A binder at this site has to satisfy several kinds of chemistry at once. It must cover exposed aromatic and aliphatic side chains while accommodating the charged groups and backbone amides beside them, which are costly to take out of water without a partner. Our target is an MBL fold metallo-hydrolase from the Terrabacteria group, and our binder is an 89-residue minibinder. Every structure and outcome here is computed, and none is measured.

Here is the target: MTAPRPQTHGPVRLWSTPTGPLQENALLIAGEQNEGFLIDPGDEAERLLALVRGSGVTVRAILLTHAHFDHIGAVQPLREALEVPVFLHVADQPLYQLGAASAGRWNLPFTQPEAPDQEIVQGQTFTAGDLTLTAREVPGHSPGHVVFTAPGLVIAGDTLFQGGIGRTDLPGGDHPTLLRSIAAELLTLPEDTAVYPGHGPRTTVGAERRSNPFLR

And here is the starting design: SESEKLKKQAAKEFKKAAKEGDIEKMVEIQSKYIATLLKELKDEEVIKEGFKNLAEMAEEAKKKGDEDSLLLIYRSILNIFKRYIGYPN

Structure prediction before any mutation:
């Protein structure tokens, strides 16, 4: 399969490609200095490694929006090949530890990664060359869910989708919390902010504010 | 039983498709089998068995470097999640 082409947002380039049986979107994001981050590497580690190396981006860390099994399945081989730390919000560490059990419920193959190296906290910035991402807590889909913002875009994980929101019926989910978190942290962004979700196509804050049936 | 008849028919068709090396047909047969049994039985165990079979096919496609088949298999798994379980996350 040919490598996806990046989307551009001013100086920022972003690759989004679905991986694995749940077609979770793994993301590579970089600035003009070709430094960046790999986000939610869900599966297909060899293909994601090829994407990173073909892009010319130096990855400085693996950043996780949350720890459901389909977002972390390639963490271990990629952290080893790239020699970079893995970041996750502490409230999702129980989910992280249950990755193999969760995938095993569905008889899906999964390699349990070693523990994350560092925690993510509210408002934390991650800088790679000229690229800075800001982490914001958006709990409700999972207790430790974060999004990553940069000018003109948000990497939303499984909070806000085109025409939908993240499910809240799995352990640690809470529907009222998710709605409040989306309203506070996502719907307050400029209308033309691009939303890169963990599943499905990108959208914008404005489009979802106007017509997402789950936000009414 | 109706489900046993459907299982035997699906196995027969799958074996023929496998003998012909027709991965598209194999995926189609497995996906239809799961979807039909779920409408009749609403049995999560049918989903788990079907996912095991599709995951084994995906592993074979990875070994062969057959990206087109891999994508087809993954789309089938996802469609079953979307229709019968809800979005995965």
């Amino acid at each position: 399969m040919t490598a996806p082409r990046p989307q551009t947002h001013g100086p920022v380039r972003l690759w989004s490609t679905p991986t694995g049986p749940l077609q979770e979107n793994a993301l590579l994001i970089a600035g003009e200095q070709n430094e960046g981050f790999l986000i939610d590497p869900g599966d297909e580690a060899e293909r994601l490694l090829a994407l990173v190396r073909g892009s010319g981006v130096t990855v400085r860390a693996i950043l996780l929006t949350h720890a459901h099994f389909d977002h972390i399945g390639a963490v271990q081989p990629l952290r080893e090949a790239l020699e970079v730390p893995v970041f996750l919000h502490v409230a999702d560490q129980p989910l992280y530890q249950l990755g193999a059990a969760s995938a095993g419920r569905w008889n899906l193959p999964f390699t349990q990664p070693e523990a994350p190296d560092q925690e993510i906290v509210q408002g934390q910035t991650f800088t790679a060359g000229d690229l800075t991402l800001t982490a914001r807590e958006v709990p409700g889909h999972s207790p430790g869910h974060v999004v990553f913002t940069a000018p003109g875009l948000v990497i939303a994980g499984d909070t806000l989708f085109q025409g939908g929101i993240g499910r809240t019926d799995l352990p640690g989910g809470d529907h009222p919390t998710l709605l409040r978190s989306i309203a506070a942290e996502l719907l307050t962004l400029p209308e033309d902010t691009a939303v890169y979700p963990g599943h499905g196509p990108r959208t914008t804050v404005g489009a979802e504010r106007r017509s997402n049936p789950f936000l009414r | 039983s109706e489900s046993e008849k459907l299982k035997k028919q699906a196995a027969k068709e799958f074996k023929k498709a496998a003998k012909e090396g027709d991965i598209e047909k194999m995926v189609e047969i497995q996906s239809k089998y799961i979807a039909t049994l779920l409408k009749e039985l609403k049995d999560e165990e049918v989903i788990k068995e079907g996912f095991k079979n599709l995951a084994e096919m995906a592993e074979e496609a990875k070994k062969k470097g057959d990206e087109d088949s891999l994508l087809l298999i993954y789309r089938s798994i996802l469609n079953i999640f979307k229709r019968y379980i809800g979005y995965p996350n």

Binder helix 3 lies along the target stretch from Arg105 to Pro109. Helix 4 covers target Gly20 to Gln23 and also reaches Trp106, while the binder's tail runs toward target Arg167. We compare each substitution with the baseline, the best design so far.

## Round 1: Phe81Met

We begin on helix 4, where binder Phe81 rests against target Leu22, Trp106 and Leu108. With methionine, predicted affinity is about the same, and the baseline stays.

Met81 retains Leu22 and Trp106 but loses Leu108. Binder Tyr87, meanwhile, trades its backbone hydrogen bond to target Arg167 for packing against Leu22, Phe69 and Arg167. A flexible, nonpolar chain can apparently do much of the ring's job.

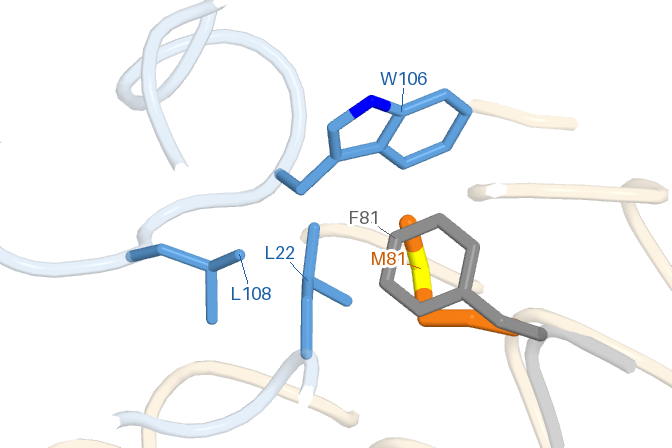
Phe81Met, with the old side chain in gray, the new one in orange, and target Leu22, Trp106 and Leu108 in blue. Dashes in these pictures mark polar contacts in a single prediction; the text counts only contacts that most of the models share.

## Round 2: Lys48Val

Binder Lys48, on helix 3, lies against target Arg105 and Trp106 and makes a backbone hydrogen bond to Asn107. Valine gives lower predicted affinity, so we keep lysine.

The variant cannot be placed reliably on the target. Valine is shorter and less comfortable in a helix, and either property could contribute.

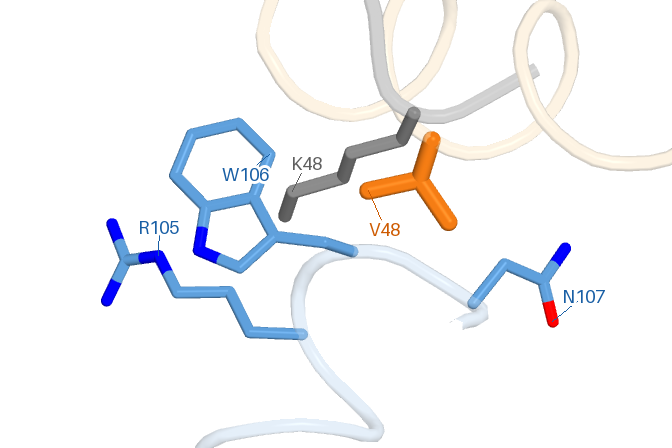
Lys48Val beside target Arg105, Trp106 and Asn107.

## Round 3: Tyr74His

On helix 4, binder Tyr74 covers target Gly20, Pro21 and Glu44. Predicted affinity hardly moves with histidine, and tyrosine remains.

His74 still touches Gly20 and Pro21 and adds a hydrogen bond to the Gly20 backbone, but it loses target Glu44. The gain and loss may cancel, with either flat ring fitting this surface.

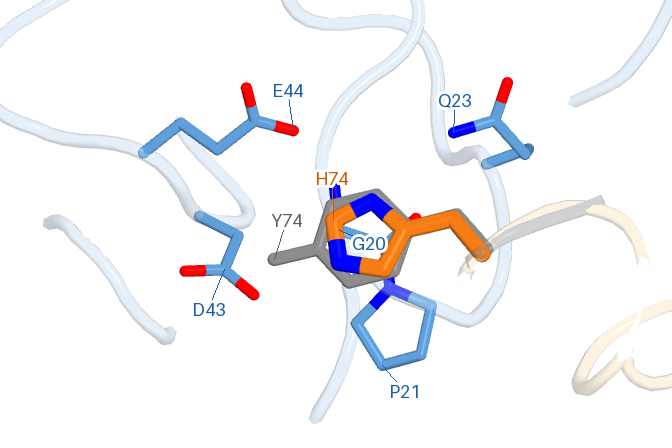
Tyr74His with target Gly20, Pro21 and Glu44.

## Round 4: Glu44Asn

Now consider the binder's own Glu44, on helix 3, which forms a salt bridge with target Arg105 and touches Trp106. Predicted affinity is lower with asparagine, and we set it aside.

No dependable binding arrangement emerges. Because asparagine is neutral and shorter, loss of the charge pair is the likely cost.

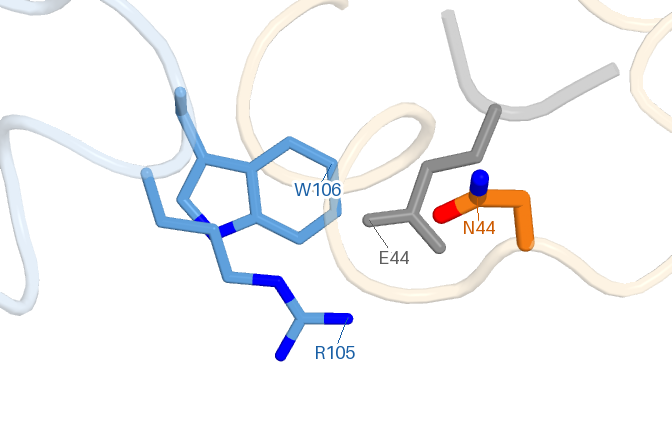
Glu44Asn, overlaid on the earlier design's pose, with target Arg105 and Trp106.

## Round 5: Phe81Leu

We return to binder Phe81 and its target partners Leu22, Trp106 and Leu108. Leucine lowers predicted affinity, so phenylalanine stays.

The modelled complex is too uncertain to read contacts from. Since methionine is tolerated, hydrophobicity alone seems insufficient: branched leucine may lack the reach of the ring and the adaptability of methionine.

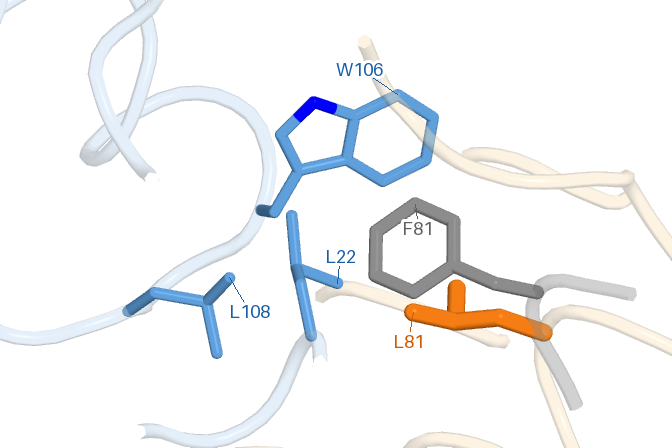
Phe81Leu among target Leu22, Trp106 and Leu108.

## Round 6: Lys52Asn

Binder Lys52 leans from helix 3 onto target Asn107. The asparagine variant has lower predicted affinity and is dropped.

Its position on the target is unresolved. Lysine's long methylene chain offers packing surface and suits a helix, and asparagine may fall short in both respects.

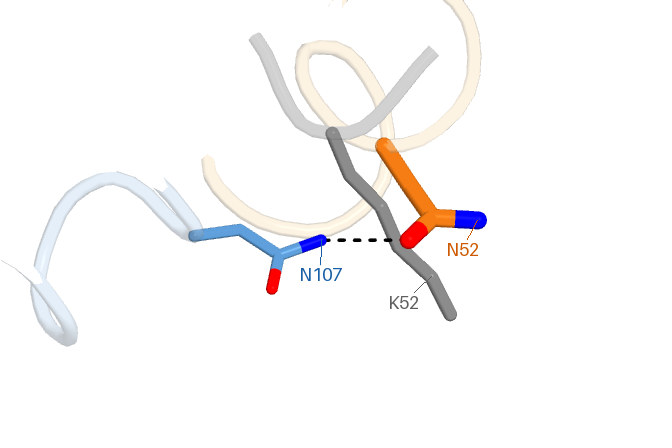
Lys52Asn next to target Asn107.

## Round 7: Phe51Tyr

This substitution adds a hydroxyl to binder Phe51, a helix 3 residue that meets target Trp106 and Leu108. Predicted affinity comes out lower, and the baseline is unchanged.

We have no trustworthy geometry for the variant. Plausibly, the hydroxyl crowds this nonpolar patch or is buried without a hydrogen-bond partner.

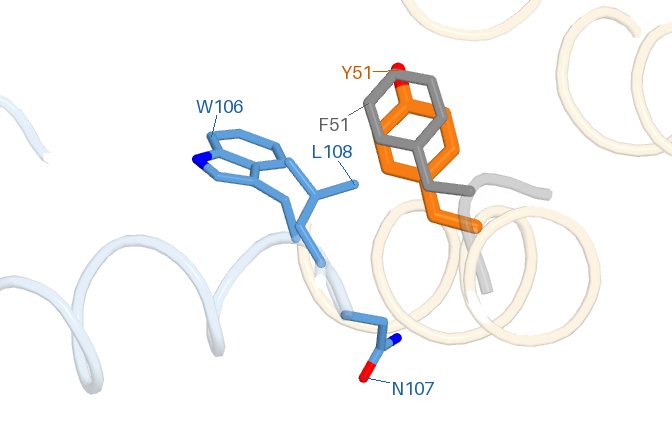
Phe51Tyr with target Trp106, Asn107 and Leu108.

## Round 8: Leu78Ala

Binder Leu78, on helix 4, sits against target Leu22 and Gln23. With alanine, predicted affinity is higher, and this becomes our baseline.

Ala78 keeps both contacts and gains a hydrogen bond between its backbone and that of target Pro21. The smaller side chain probably lets the helix settle closer.

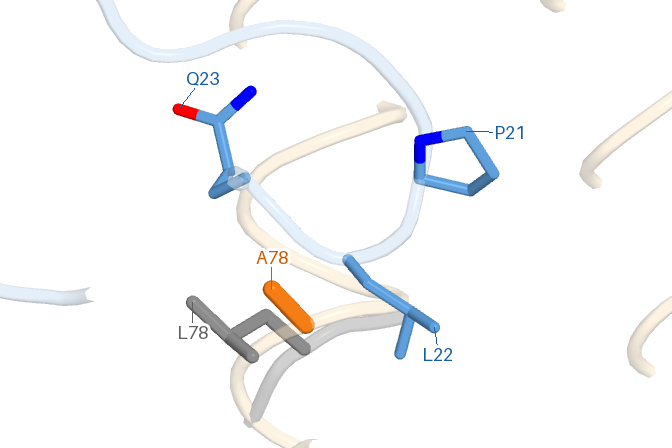
Leu78Ala beside target Pro21, Leu22 and Gln23.

## Round 9: Tyr74Gly

Glycine removes the side chain with which binder Tyr74 contacts target Gly20, Pro21 and Glu44. Predicted affinity is far lower, so we retain tyrosine.

The prediction settles on no clear complex. Unlike histidine, glycine leaves nothing to cover this surface, and its flexibility may also loosen helix 4.

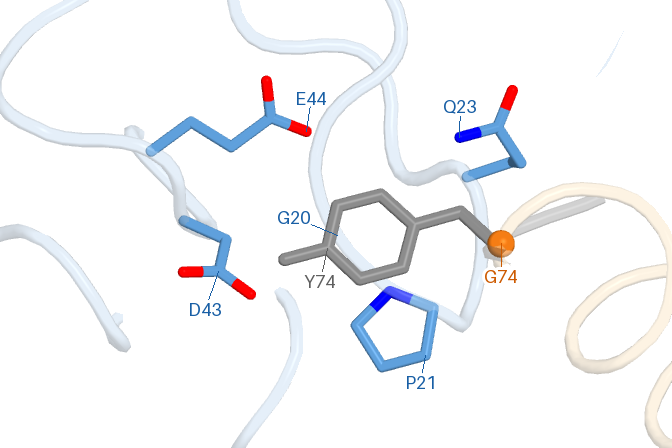
Tyr74Gly near target Gly20, Pro21 and Glu44.

## Round 10: Asn89Phe

The binder's last residue, Asn89, only grazes target Arg167. Phenylalanine leaves predicted affinity essentially unchanged and is not adopted.

The ring does reach target Leu22, Phe69 and Asp70. Those contacts do not explain the flat result, though pinning down a mobile chain end may offset their benefit.

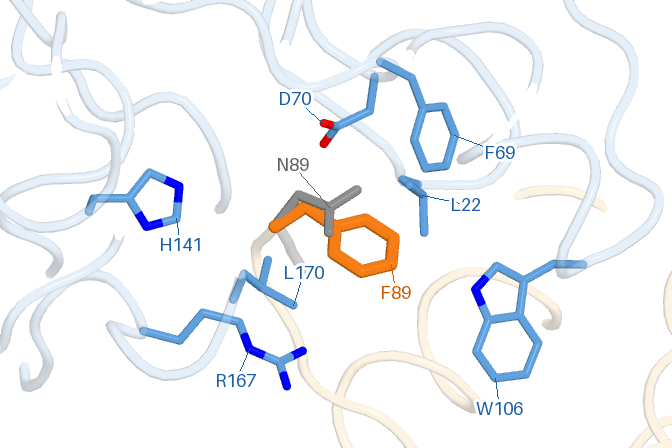
Asn89Phe with target Leu22, Phe69, Asp70 and Arg167.

## Round 11: Ile85Val

At the end of helix 4, binder Ile85 touches target Trp106. Predicted affinity is similar with valine, and isoleucine stays.

Val85 still meets Trp106, which suggests that isoleucine's extra carbon contributes little.

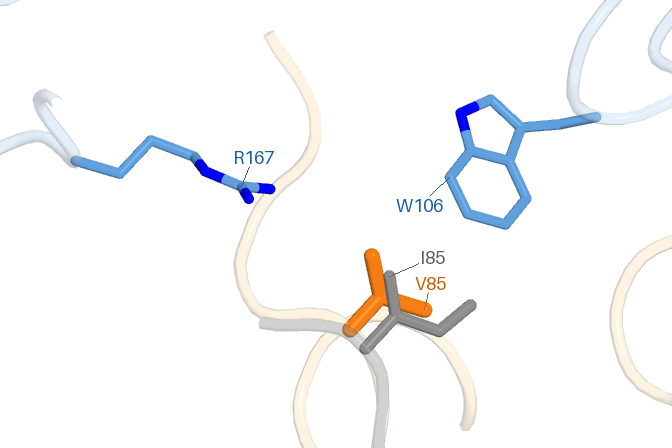
Ile85Val near target Trp106 and Arg167.

## Round 12: Tyr87Trp

In the current baseline, Tyr87 of the binder's tail makes only glancing contact with target Arg167 and His199. Tryptophan gives higher predicted affinity, and we carry it forward with Leu78Ala.

Trp87 nestles against target Leu22, His68, Phe69, Asp70 and Leu170 and hydrogen-bonds to Asp70. Binder Pro88 also gains a backbone-to-backbone hydrogen bond with target Arg167. Indole combines a broad nonpolar face with an NH donor, which likely suits a pocket holding both hydrophobic groups and a carboxylate.

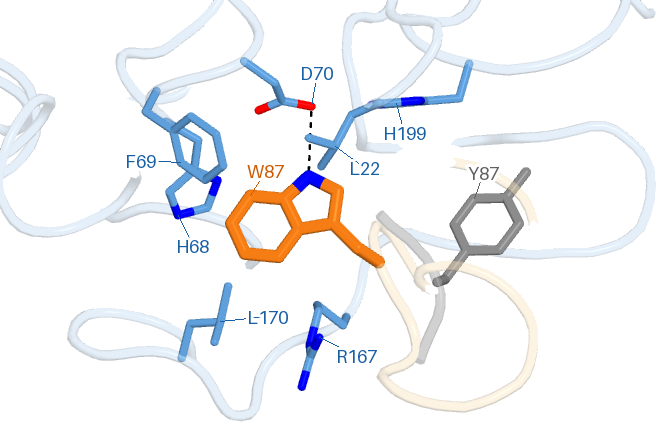
Tyr87Trp among target Leu22, His68, Phe69, Asp70 and Leu170.

## Round 13: Gly86Leu

Just past helix 4, binder Gly86 makes a backbone hydrogen bond to target Arg167. With leucine, predicted affinity is much lower, and glycine remains.

Leu86 merely brushes target Leu22 and Arg167, and the losses spread along the tail. Binder Trp87 loses target His68, binder Pro88 loses its bond to Arg167, and binder Asn89 leaves target Phe161. Glycine probably permits a turn that a bulky residue disrupts.

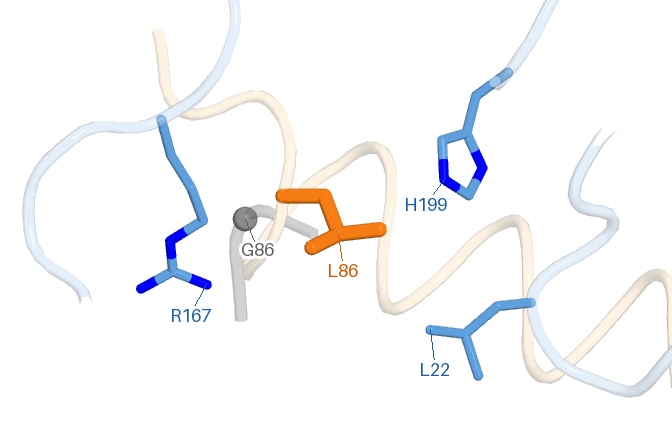
Gly86Leu with target Leu22, Arg167 and His199.

## Round 14: Gly86Trp

Next, tryptophan replaces the same glycine, whose backbone bonds to target Arg167. The result is lower predicted affinity, so the baseline holds.

Trp86 finds packing against target Leu22, Arg167 and His199, but binder Trp87 loses target Leu22, His68 and Phe69. The new ring seems to dislodge its neighbor, while its own contacts may explain why it costs less than leucine.

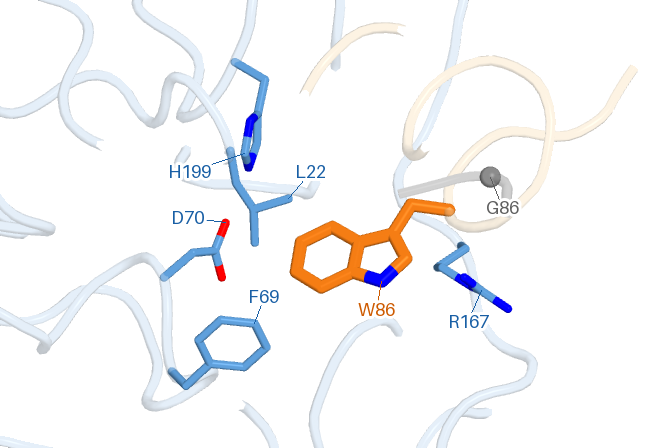
Gly86Trp beside target Leu22, Phe69, Arg167 and His199.

## Round 15: Tyr74Arg

Here a positive charge replaces binder Tyr74, which lies over target Gly20, Pro21 and Glu44. Predicted affinity is lower, and we keep tyrosine.

Arg74 preserves those contacts and adds a salt bridge with target Glu44, but binder Lys48 loses target Trp106. An exposed salt bridge often earns little, and the variants at this position together suggest a preference for an aromatic ring.

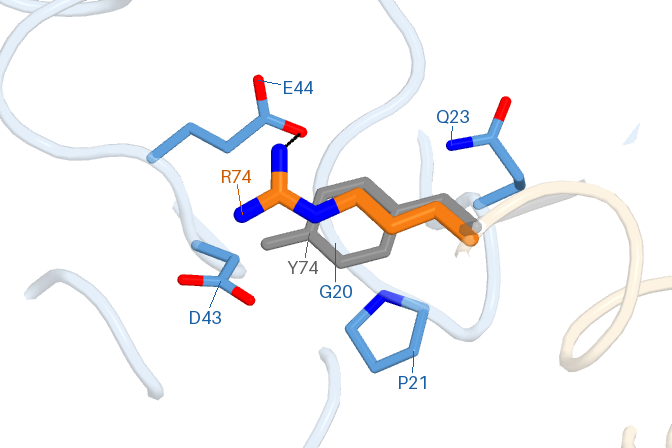
Tyr74Arg with target Gly20, Pro21 and Glu44.

## Round 16: Asn53Thr

Binder Asn53, on helix 3, has no consistent contact with the target. Predicted affinity is higher with threonine, which joins the baseline.

Thr53 has no consistent contact either, so the interface does not explain the gain. An effect on the binder's own helix is possible.

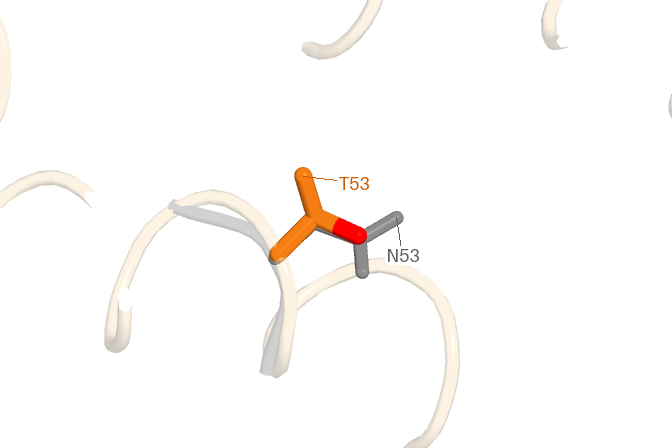
Asn53Thr, with no target residue close enough to be drawn.

## Round 17: Asn89Tyr

In this baseline, binder Asn89 rests against target Phe161. Tyrosine makes no appreciable difference to predicted affinity, and asparagine stays.

Tyr89 touches the same target residue. As with phenylalanine, an aromatic ring at the chain end appears to add little.

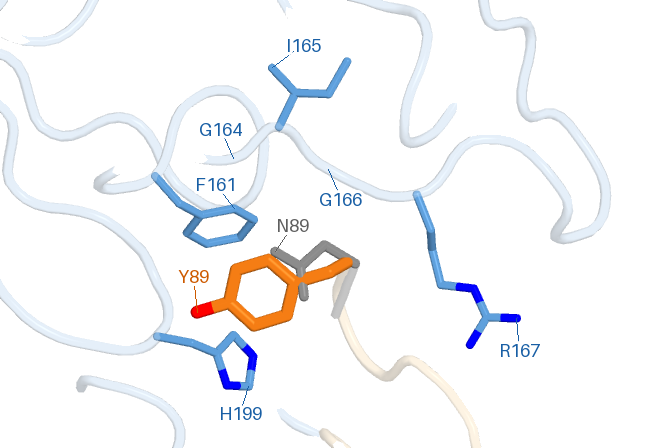
Asn89Tyr near target Phe161, Arg167 and His199.

The best design overall is Asn53Thr+Leu78Ala+Tyr87Trp. Its predicted affinity is far higher than that of the starting design, and its interface is modelled with confidence.

Here is its sequence: SESEKLKKQAAKEFKKAAKEGDIEKMVEIQSKYIATLLKELKDEEVIKEGFKTLAEMAEEAKKKGDEDSLLLIYRSIANIFKRYIGWPN

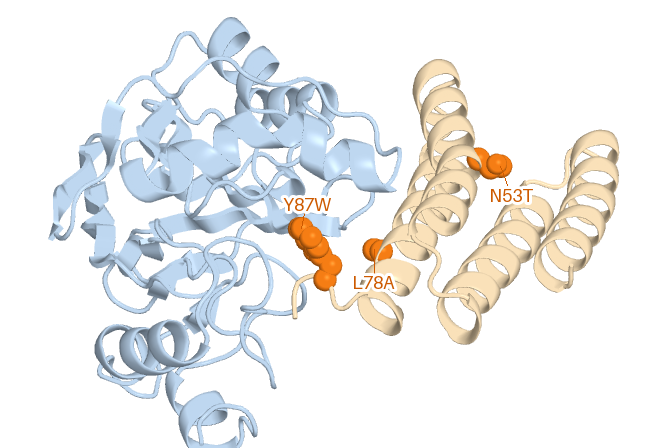
The final complex, with the target in pale blue, the binder in pale orange and the side chains that differ from the start as orange spheres.

So what does this target want from a binder? Around target Arg105 to Leu108, the predictions favor an acidic partner for the arginine at binder position 44, long lysines at 48 and 52, and nonpolar cover for target Trp106 from binder Ile47, Phe51, Phe81 and Ile85. Methionine is tolerated at 81 and valine at 85, whereas leucine at 81 and tyrosine at 51 are disfavored.

Over target Gly20 to Gln23, they favor an aromatic ring at binder position 74 and a small side chain at 78. In the binder's tail, they favor glycine at 86, backbone hydrogen bonds to target Arg167, and tryptophan at 87 to fill the pocket beside target Asp70. Binder position 89 is permissive among the residues tried, and threonine is preferred to asparagine at 53 for reasons that remain unclear.

The predictions argue against swapping helix 3's long, charged contact residues for short neutral ones, removing the ring at 74, or adding bulk at 86, where a new contact can come at the expense of its neighbors.